# An antibody Fv against the RimO TRAM domain

The starting design was an antibody Fv that set loops from both its heavy chain (HC) and its light chain (LC) against the TRAM domain of RimO, the ribosomal protein uS12 methylthiotransferase of Prochlorococcus marinus. All complexes described here were modelled, and the binding outcomes are predictions drawn from them rather than measurements.

Target: QSYVGSKMKILVEKISDNNELIGRSYNFAPEIDGTVILSVKDKIDLKNYSGKFVEANISFADEYDLYGETLK

Starting design: VH: QVQLVQSGAEVKKPGSSVKVSCKASGGTLSHARINWVRQAPGQGLEWMGGIWLLSGTPNYAQKFQGRVTITADKSTSTAYMELSSLRSEDTAVYYCARVERTRGRGLTYSEVWGQGTTVTVSS VL: QSVLTQPPSASGTPGQRVTISCSGSSSNNEYSAVNWYQQLPGTAPKLLIYDDDERASGVPDRFSGSKSGTSASLAISGLQSEDEADYYCAALDLDTSDKVFGGGIKLTVL

The predicted pose of the binder on its target:
């Protein structure tokens, strides 16, 4: 999709045991607000992000999901 | 479908370093993660660190910070873990594990482990 | 000091249901979603359950996971002799970003 290379605000819904944030984008139309899977760029205190928004760079997309990494 | 093949067993002296390789086949997607986990004889599993293949960004367990280096070569689909300043208590089986999360038809989460590499540190 | 606590052993008989527990620190910390691993003697660990309750590909539906607060459980129904193994829970320590494993539980099938 055209979202690769975009900076997006992602609502974090789940934190995996693999240093991975799973969330939703609300930046575009509701039918586009699918799952976003983020790697954590820097070593950070992850409990601050559960249930909160983070800024992320989107670097890859497949048919259903966006992938990227946190800015911080 | 993805298989991980690790380098062979090593016998090392205290103070030296060991570098273990982990080659992936059947899967080369760039958003996977490689974790490194060790297991001393008769003991449980201990996470050492990992690397995201997309960014090449590693992160390390606090215990191993400063002694472990994790790298990856995307062109050969191989990850490496190097542990320096070896001690007898570093004697363990060292595993790599590849994690990939995708959504679509079929699997949405895959985790595959290598066969393990025995490292023995003895004087 | 994040610790995932598992009892050291459990046992059951063929055909029965067994539940294996995993507990974390609760007061000011939350753990990530929990994964469960099976390790047969002399082999690498194998993922059973990810994201608290999702079965990995190829894992029979007699394995199930659940989580309530800081406590997670792996249930095995229809216990079989080949289920005799070590079982580990794992989660991310949200303060340090370190992945942590429980101490493991040896399941014996009598």
């Amino acid at each position: 999709q055209s979202y690769v290379g975009s900076k997006m605000k992602i609502l974090v819904e789940k934190i995996s045991d693999n240093n991975e944030l799973i969330g939703r984008s609300y930046n575009f139309a509701p039918e586009i607000d699918g799952t976003v899977i983020l790697s954590v760029k820097d070593k950070i205190d992850l409990k601050n992000y559960s249930g909160k928004f983070v800024e992320a760079n989107i670097s890859f997309a497949d048919e259903y999901d966006l992938y990227g990494e946190t800015l911080k | 479908q993805v298989q991980l093949v690790q380098s062979g067993a090593e016998v090392k002296k205290p103070g030296s370093s060991v570098k273990v390789s982990c080659k992936a086949s059947g899967g080369t997607l760039s958003h996977a993660r490689i974790n490194w986990v060790r297991q001393a004889p008769g003991q449980g599993l201990e996470w050492m660190g990992g690397i995201w293949l997309l960014s090449g960004t590693p992160n390390y367990a606090q215990k191993f910070q400063g002694r472990v280096t994790i790298t990856a070569d995307k062109s050969t689909s191989t990850a490496y873990m190097e542990l320096s300043s070896l001690r007898s208590e570093d004697t363990a089986v060292y595993y790599c594990a590849r994690v990939e999360r995708t959504r679509g038809r079929g699997l949405t989460y895959s985790e595959v482990w290598g066969q393990g590499t025995t490292v023995t540190v003895s004087s | 000091q994040s610790v995932l606590t598992q009892p050291p052993s459990a046992s059951g008989t063929p055909g029965q249901r067994v539940t294996i527990s995993c507990s974390g620190s609760s007061s000011n910390n939350e753990y990530s979603a929990v994964n469960w691993y099976q390790q047969l003697p002399g082999t690498a660990p194998k993922l059973l359950i990810y994201d608290d309750d999702e079965r990995a590909s190829g894992v029979p539906d007699r394995f199930s996971g659940s989580k309530s607060g800081t406590s997670a459980s792996l249930a095995i129904s229809g216990l079989q002799s080949e289920d005799e193994a070590d079982y580990y829970c794992a989660a991310l320590d949200l303060d340090t970003s370190d992945k942590v494993f429980g101490g493991g539980i040896k399941l014996t099938v009598l």

Numbering is sequential along each chain. Binder residues carry HC or LC, and those without a prefix belong to the target.

The heavy chain met N18, E20, I37 and Y67, among others. The light chain lay along the strand from K14 to S16, surrounded D17 in the following loop, and reached the stretch from K43 to K47. This design served as the current lead until a variant outranked it.

## The heavy-chain loops and their light-chain partners

The first variant was HC R101→W / LC S32→T / LC D98→E. HC R101 had formed a salt bridge with E20, rested against I22 and I37, and made a backbone hydrogen bond to Y67. LC S32 had touched I15 and S16, and LC D98 had paired with K43. The variant ranked about level with the start and was set aside.

The tryptophan hydrogen-bonded to E20 and retained contact with I22, I37 and Y67, so it may have taken over much of the arginine's role. LC T32 only grazed I15, and LC E98 had no lasting partner.

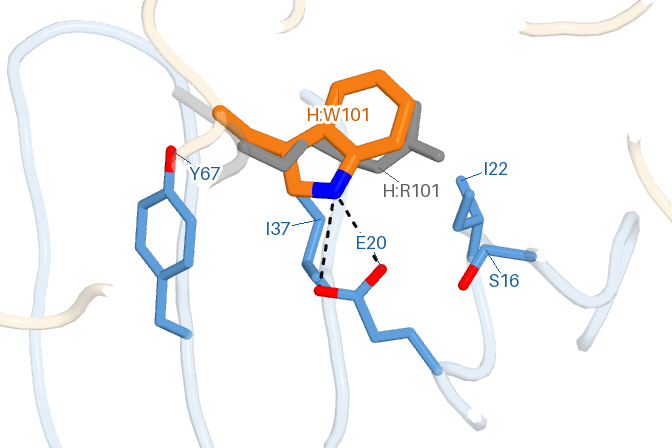
HC R101→W near E20, I22, I37 and Y67, with the old side chain in gray, the new one in orange and target residues in blue. Only one of the repeated predictions is pictured each time, with dashes for its possible hydrogen bonds; the text counts only contacts that most of the models share.

HC S110→K altered a CDR-H3 serine that had made no consistent contact with the target. It came out ahead in the prediction and became the current lead. The lysine found no partner either, so direct contacts do not explain the gain. Added positive charge may have suited a target surface rich in acidic residues.

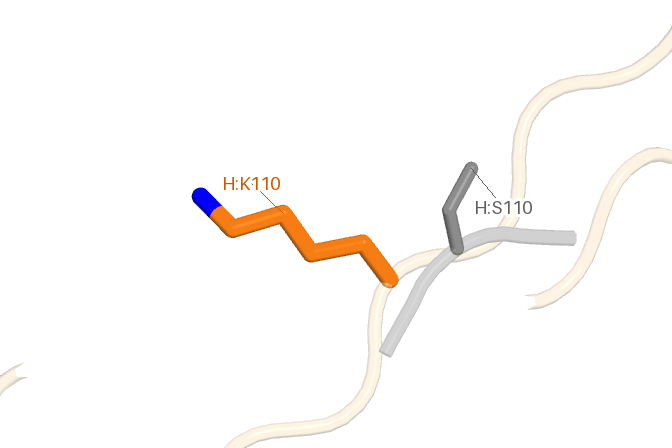
HC S110→K, with no target residue near enough to be drawn.

Next came HC A32→P / HC Y109→Q / LC L92→A. HC A32 had not engaged the target, HC Y109 had hydrogen-bonded to N18, and LC L92 had leaned on D17 and N19. The modelled interface improved, and all three changes were carried forward.

The binder shifted on the target. HC P32 now lay against Y67, HC Q109 let go of N18, and LC A92 still met D17 and N19. HC S30 gained a hydrogen bond to D62, while the salt bridge to E20 passed from HC R101 to HC R33. A stiffer CDR-H1 and less bulk beside the D17 loop may have allowed this reseating, but no single change can be credited.

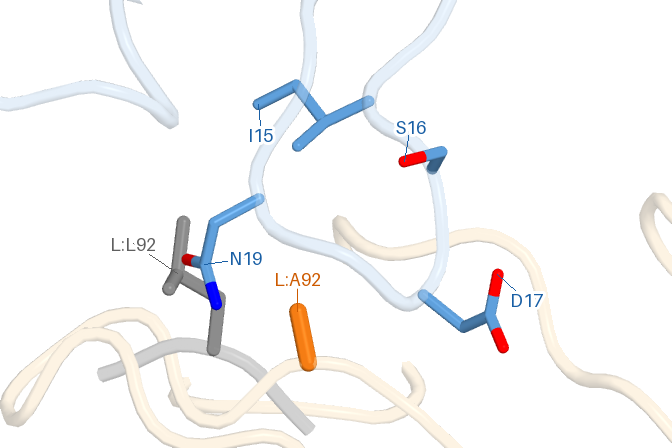
LC L92→A beside I15, S16, D17 and N19.

HC L107→Q replaced a CDR-H3 leucine that had rested on Y64. The variant ranked slightly higher and became the current lead. The glutamine only brushed Y64 and D65, while HC H31 and HC R101 gained contact with I37. A polar residue here may have let the neighbouring loops settle onto that hydrophobic side chain.

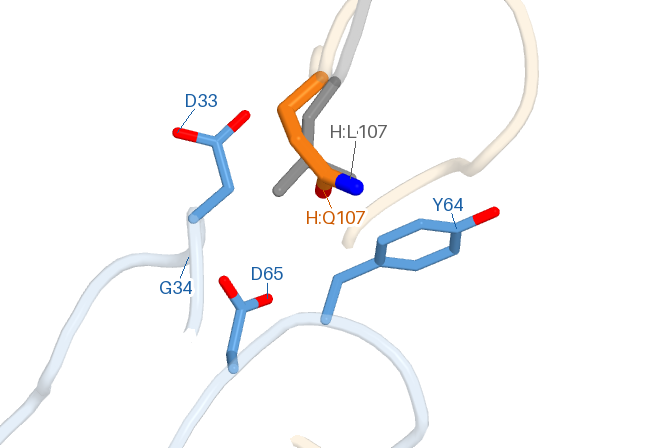
HC L107→Q with D33, G34, Y64 and D65.

## CDR-L3 and the contacts around I37

LC S97→M changed a CDR-L3 residue that had touched K43 and made a backbone hydrogen bond to N19. The ranking hardly moved, and the serine stayed. Methionine preserved the bond and lay against N19 and L46. Because a backbone bond needs no particular side chain, the position may simply have been permissive.

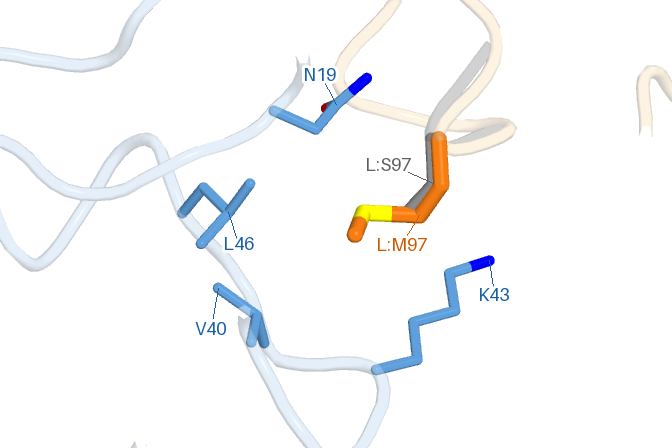
LC S97→M among N19, V40, K43 and L46.

HC R101→A / LC D51→L / LC A91→R spanned both chains. In the current lead, HC R101 had covered I37 and formed a salt bridge with D65, LC D51 in CDR-L2 had paired with K14, and LC A91 had just reached D17. This variant ranked far lower and was dropped.

HC A101 only skimmed D62 and Y67, LC L51 held K14 through a backbone hydrogen bond alone, and LC R91 remained marginal to D17 despite its opposite charge. The lost salt bridges were a plausible cause, as was the bulk of the new arginine, but these effects could not be separated.

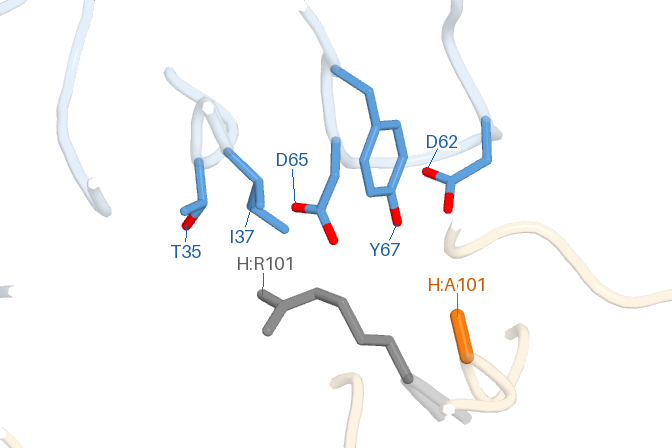
HC R101→A with T35, I37, D62, D65 and Y67.

Another combination was HC H31→M / LC A92→S / LC D93→L. HC H31 had hydrogen-bonded to E20 while touching I37 and Y67. LC A92 had sat against D17 and N19, and LC D93 had grazed N19. The result was far inferior by the score, and none of the changes was kept.

The binder moved, bringing HC M31 against L38, S39 and Y67. LC S92 hydrogen-bonded to D17 and N19, and LC L93 had no regular partner. HC S30 lost D62 and HC P32 lost Y67, which suggests that the new polar bonds could not offset a displaced CDR-H1.

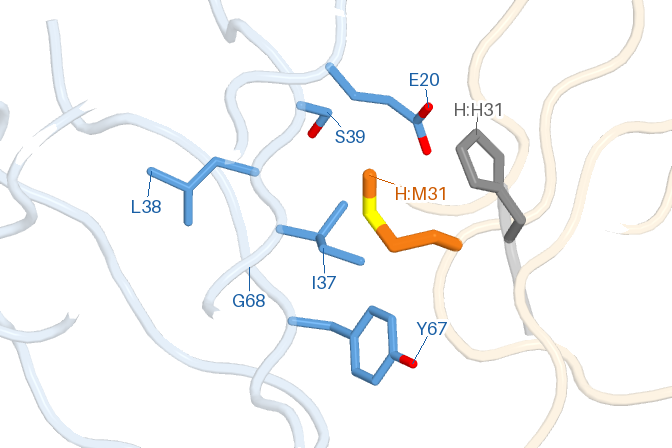
HC H31→M near E20, I37, L38, S39 and Y67, with the old binder laid onto the new pose.

## Light-chain backbone contacts

LC D98→E was then made alone, at a residue whose contact in the current lead was a backbone hydrogen bond to N19. It came out roughly even and was not adopted. Glutamate kept both the bond and the charge, so the extra length probably mattered little.

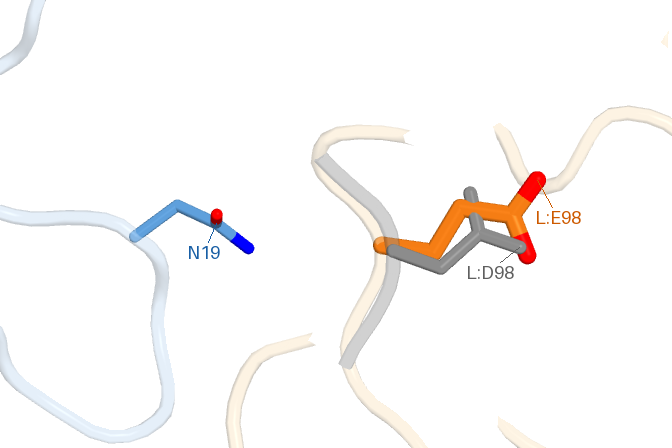
LC D98→E next to N19.

LC A33→G removed a methyl group in CDR-L1, where the alanine had touched S16 and bonded backbone to backbone with I15. The variant ranked about the same, leaving the current lead in place. Glycine gave up S16 but retained the I15 bond, suggesting that the methyl contact was dispensable.

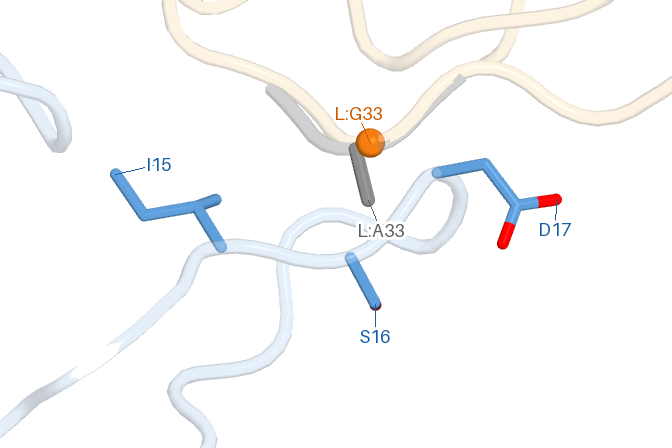
LC A33→G alongside I15, S16 and D17.

## Heavy-chain side chains over I37

HC R101→Q put a neutral amide where arginine had met I37 and D65. It probably ranked worse, though this was uncertain, and the arginine was retained. Glutamine made no stable contact, and the hydrogen bonds from HC S30 to D62 and from HC H31 to E20 disappeared.

Alanine had also failed to reach I37, whereas tryptophan had reached it in a tolerated combination on the starting design. Size may therefore have mattered here as well as charge.

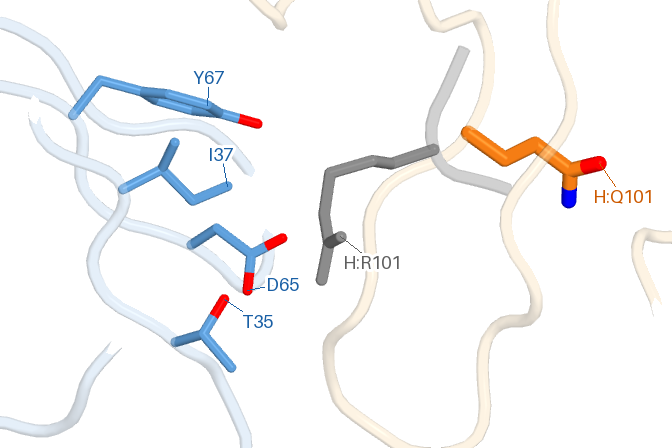
HC R101→Q with T35, I37, D65 and Y67.

HC H31→M, this time alone, replaced the histidine that had linked E20, I37 and Y67. The modelled interface deteriorated, and the change was discarded. Methionine found no steady hold, and HC S30 came away from D62 and Y67. Histidine offers both a flat ring and a hydrogen-bond donor, which likely suited this partly acidic, partly hydrophobic patch better than a flexible nonpolar chain.

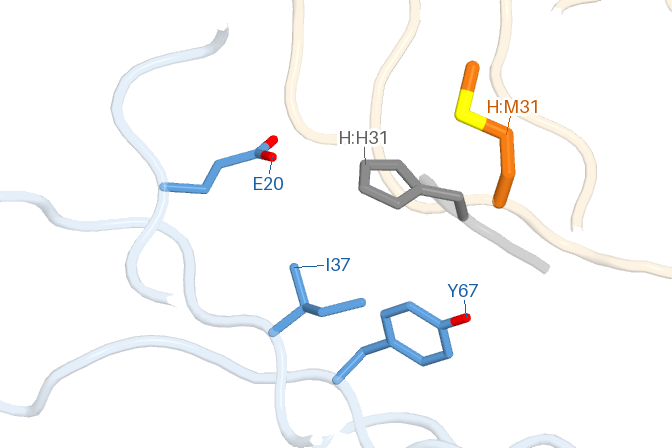
HC H31→M facing E20, I37 and Y67.

## The light chain along K14 to N19

LC A33→I placed a branched side chain where alanine had met I15 and S16. It came out slightly behind and was not kept. Isoleucine preserved the backbone bond and pressed against K14, I15 and S16, but across the interface HC H31 lost E20 and I37. Since glycine had been tolerated, the added bulk may have nudged the heavy chain out of place.

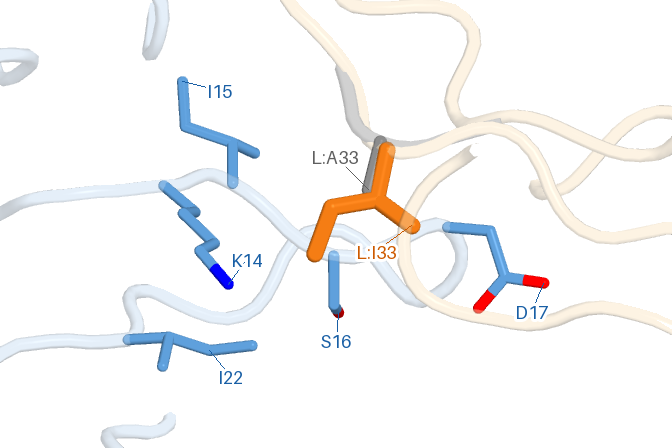
LC A33→I with K14, I15, S16, D17 and I22.

LC S97→Q revisited the serine beside N19 and K43. The prediction was essentially unchanged, as was the current lead. Glutamine held both partners and added a hydrogen bond to the backbone of I44, while LC L94 lost contact with K47. As with methionine, extra local contacts brought no clear advantage.

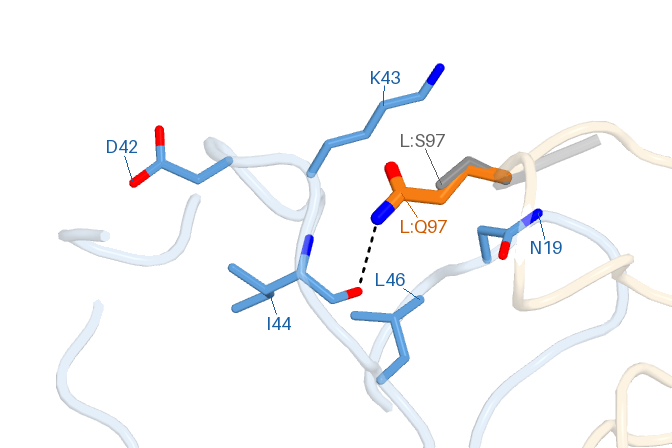
LC S97→Q among N19, D42, K43, I44 and L46.

LC K99→T shortened the CDR-L3 residue that had formed a salt bridge with D17. The variant ranked far worse and was dropped. Threonine touched D17 and hydrogen-bonded to its backbone and to N18, while HC S30 lost D62 and Y67. These neutral contacts apparently could not replace the positive charge, perhaps because D17 was enclosed by the binder and lay near the acidic HC E111.

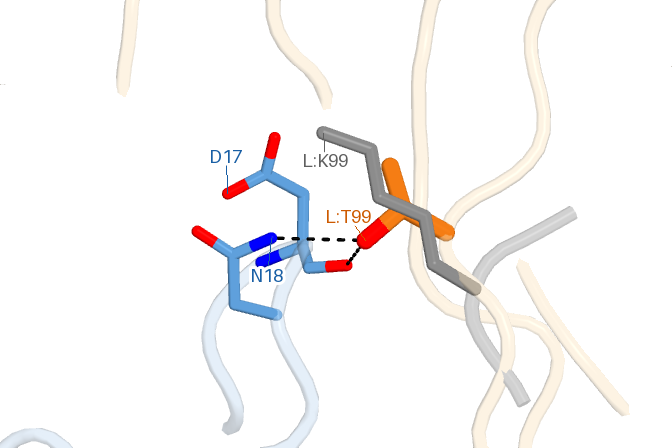
LC K99→T beside D17 and N18.

## The interface as a whole

The best design carried HC A32→P / HC L107→Q / HC Y109→Q / HC S110→K / LC L92→A. It ranked far higher than the start, and its interface was predicted with confidence.

Final design: VH: QVQLVQSGAEVKKPGSSVKVSCKASGGTLSHPRINWVRQAPGQGLEWMGGIWLLSGTPNYAQKFQGRVTITADKSTSTAYMELSSLRSEDTAVYYCARVERTRGRGQTQKEVWGQGTTVTVSS VL: QSVLTQPPSASGTPGQRVTISCSGSSSNNEYSAVNWYQQLPGTAPKLLIYDDDERASGVPDRFSGSKSGTSASLAISGLQSEDEADYYCAAADLDTSDKVFGGGIKLTVL

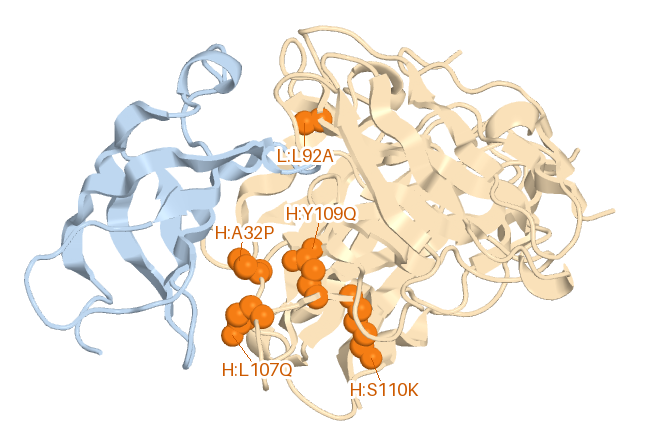
The final complex, with the target in pale blue, the binder in pale orange and side chains that differ from the start as orange spheres.

On the light-chain side, the predictions favored a positive partner for D17, supplied by LC K99, and a small residue at LC 33, where the backbone paired with I15. They were also consistent with keeping an acid at LC 51 opposite K14, although that position was changed only in combination. LC 97 and LC 98 accepted the replacements tried without benefit.

On the heavy-chain side, they favored histidine at HC 31 for E20, I37 and Y67, and probably a large side chain at HC 101 that reaches I37. Lysine was preferred at HC 110, and glutamine slightly so at HC 107. Proline at HC 32, glutamine at HC 109 and alanine at LC 92 were favored as a set. The predictions argued against trading the D17 salt bridge for neutral hydrogen bonds, crowding the I15 strand, or loosening the hold of CDR-H1 on E20, D62 and Y67.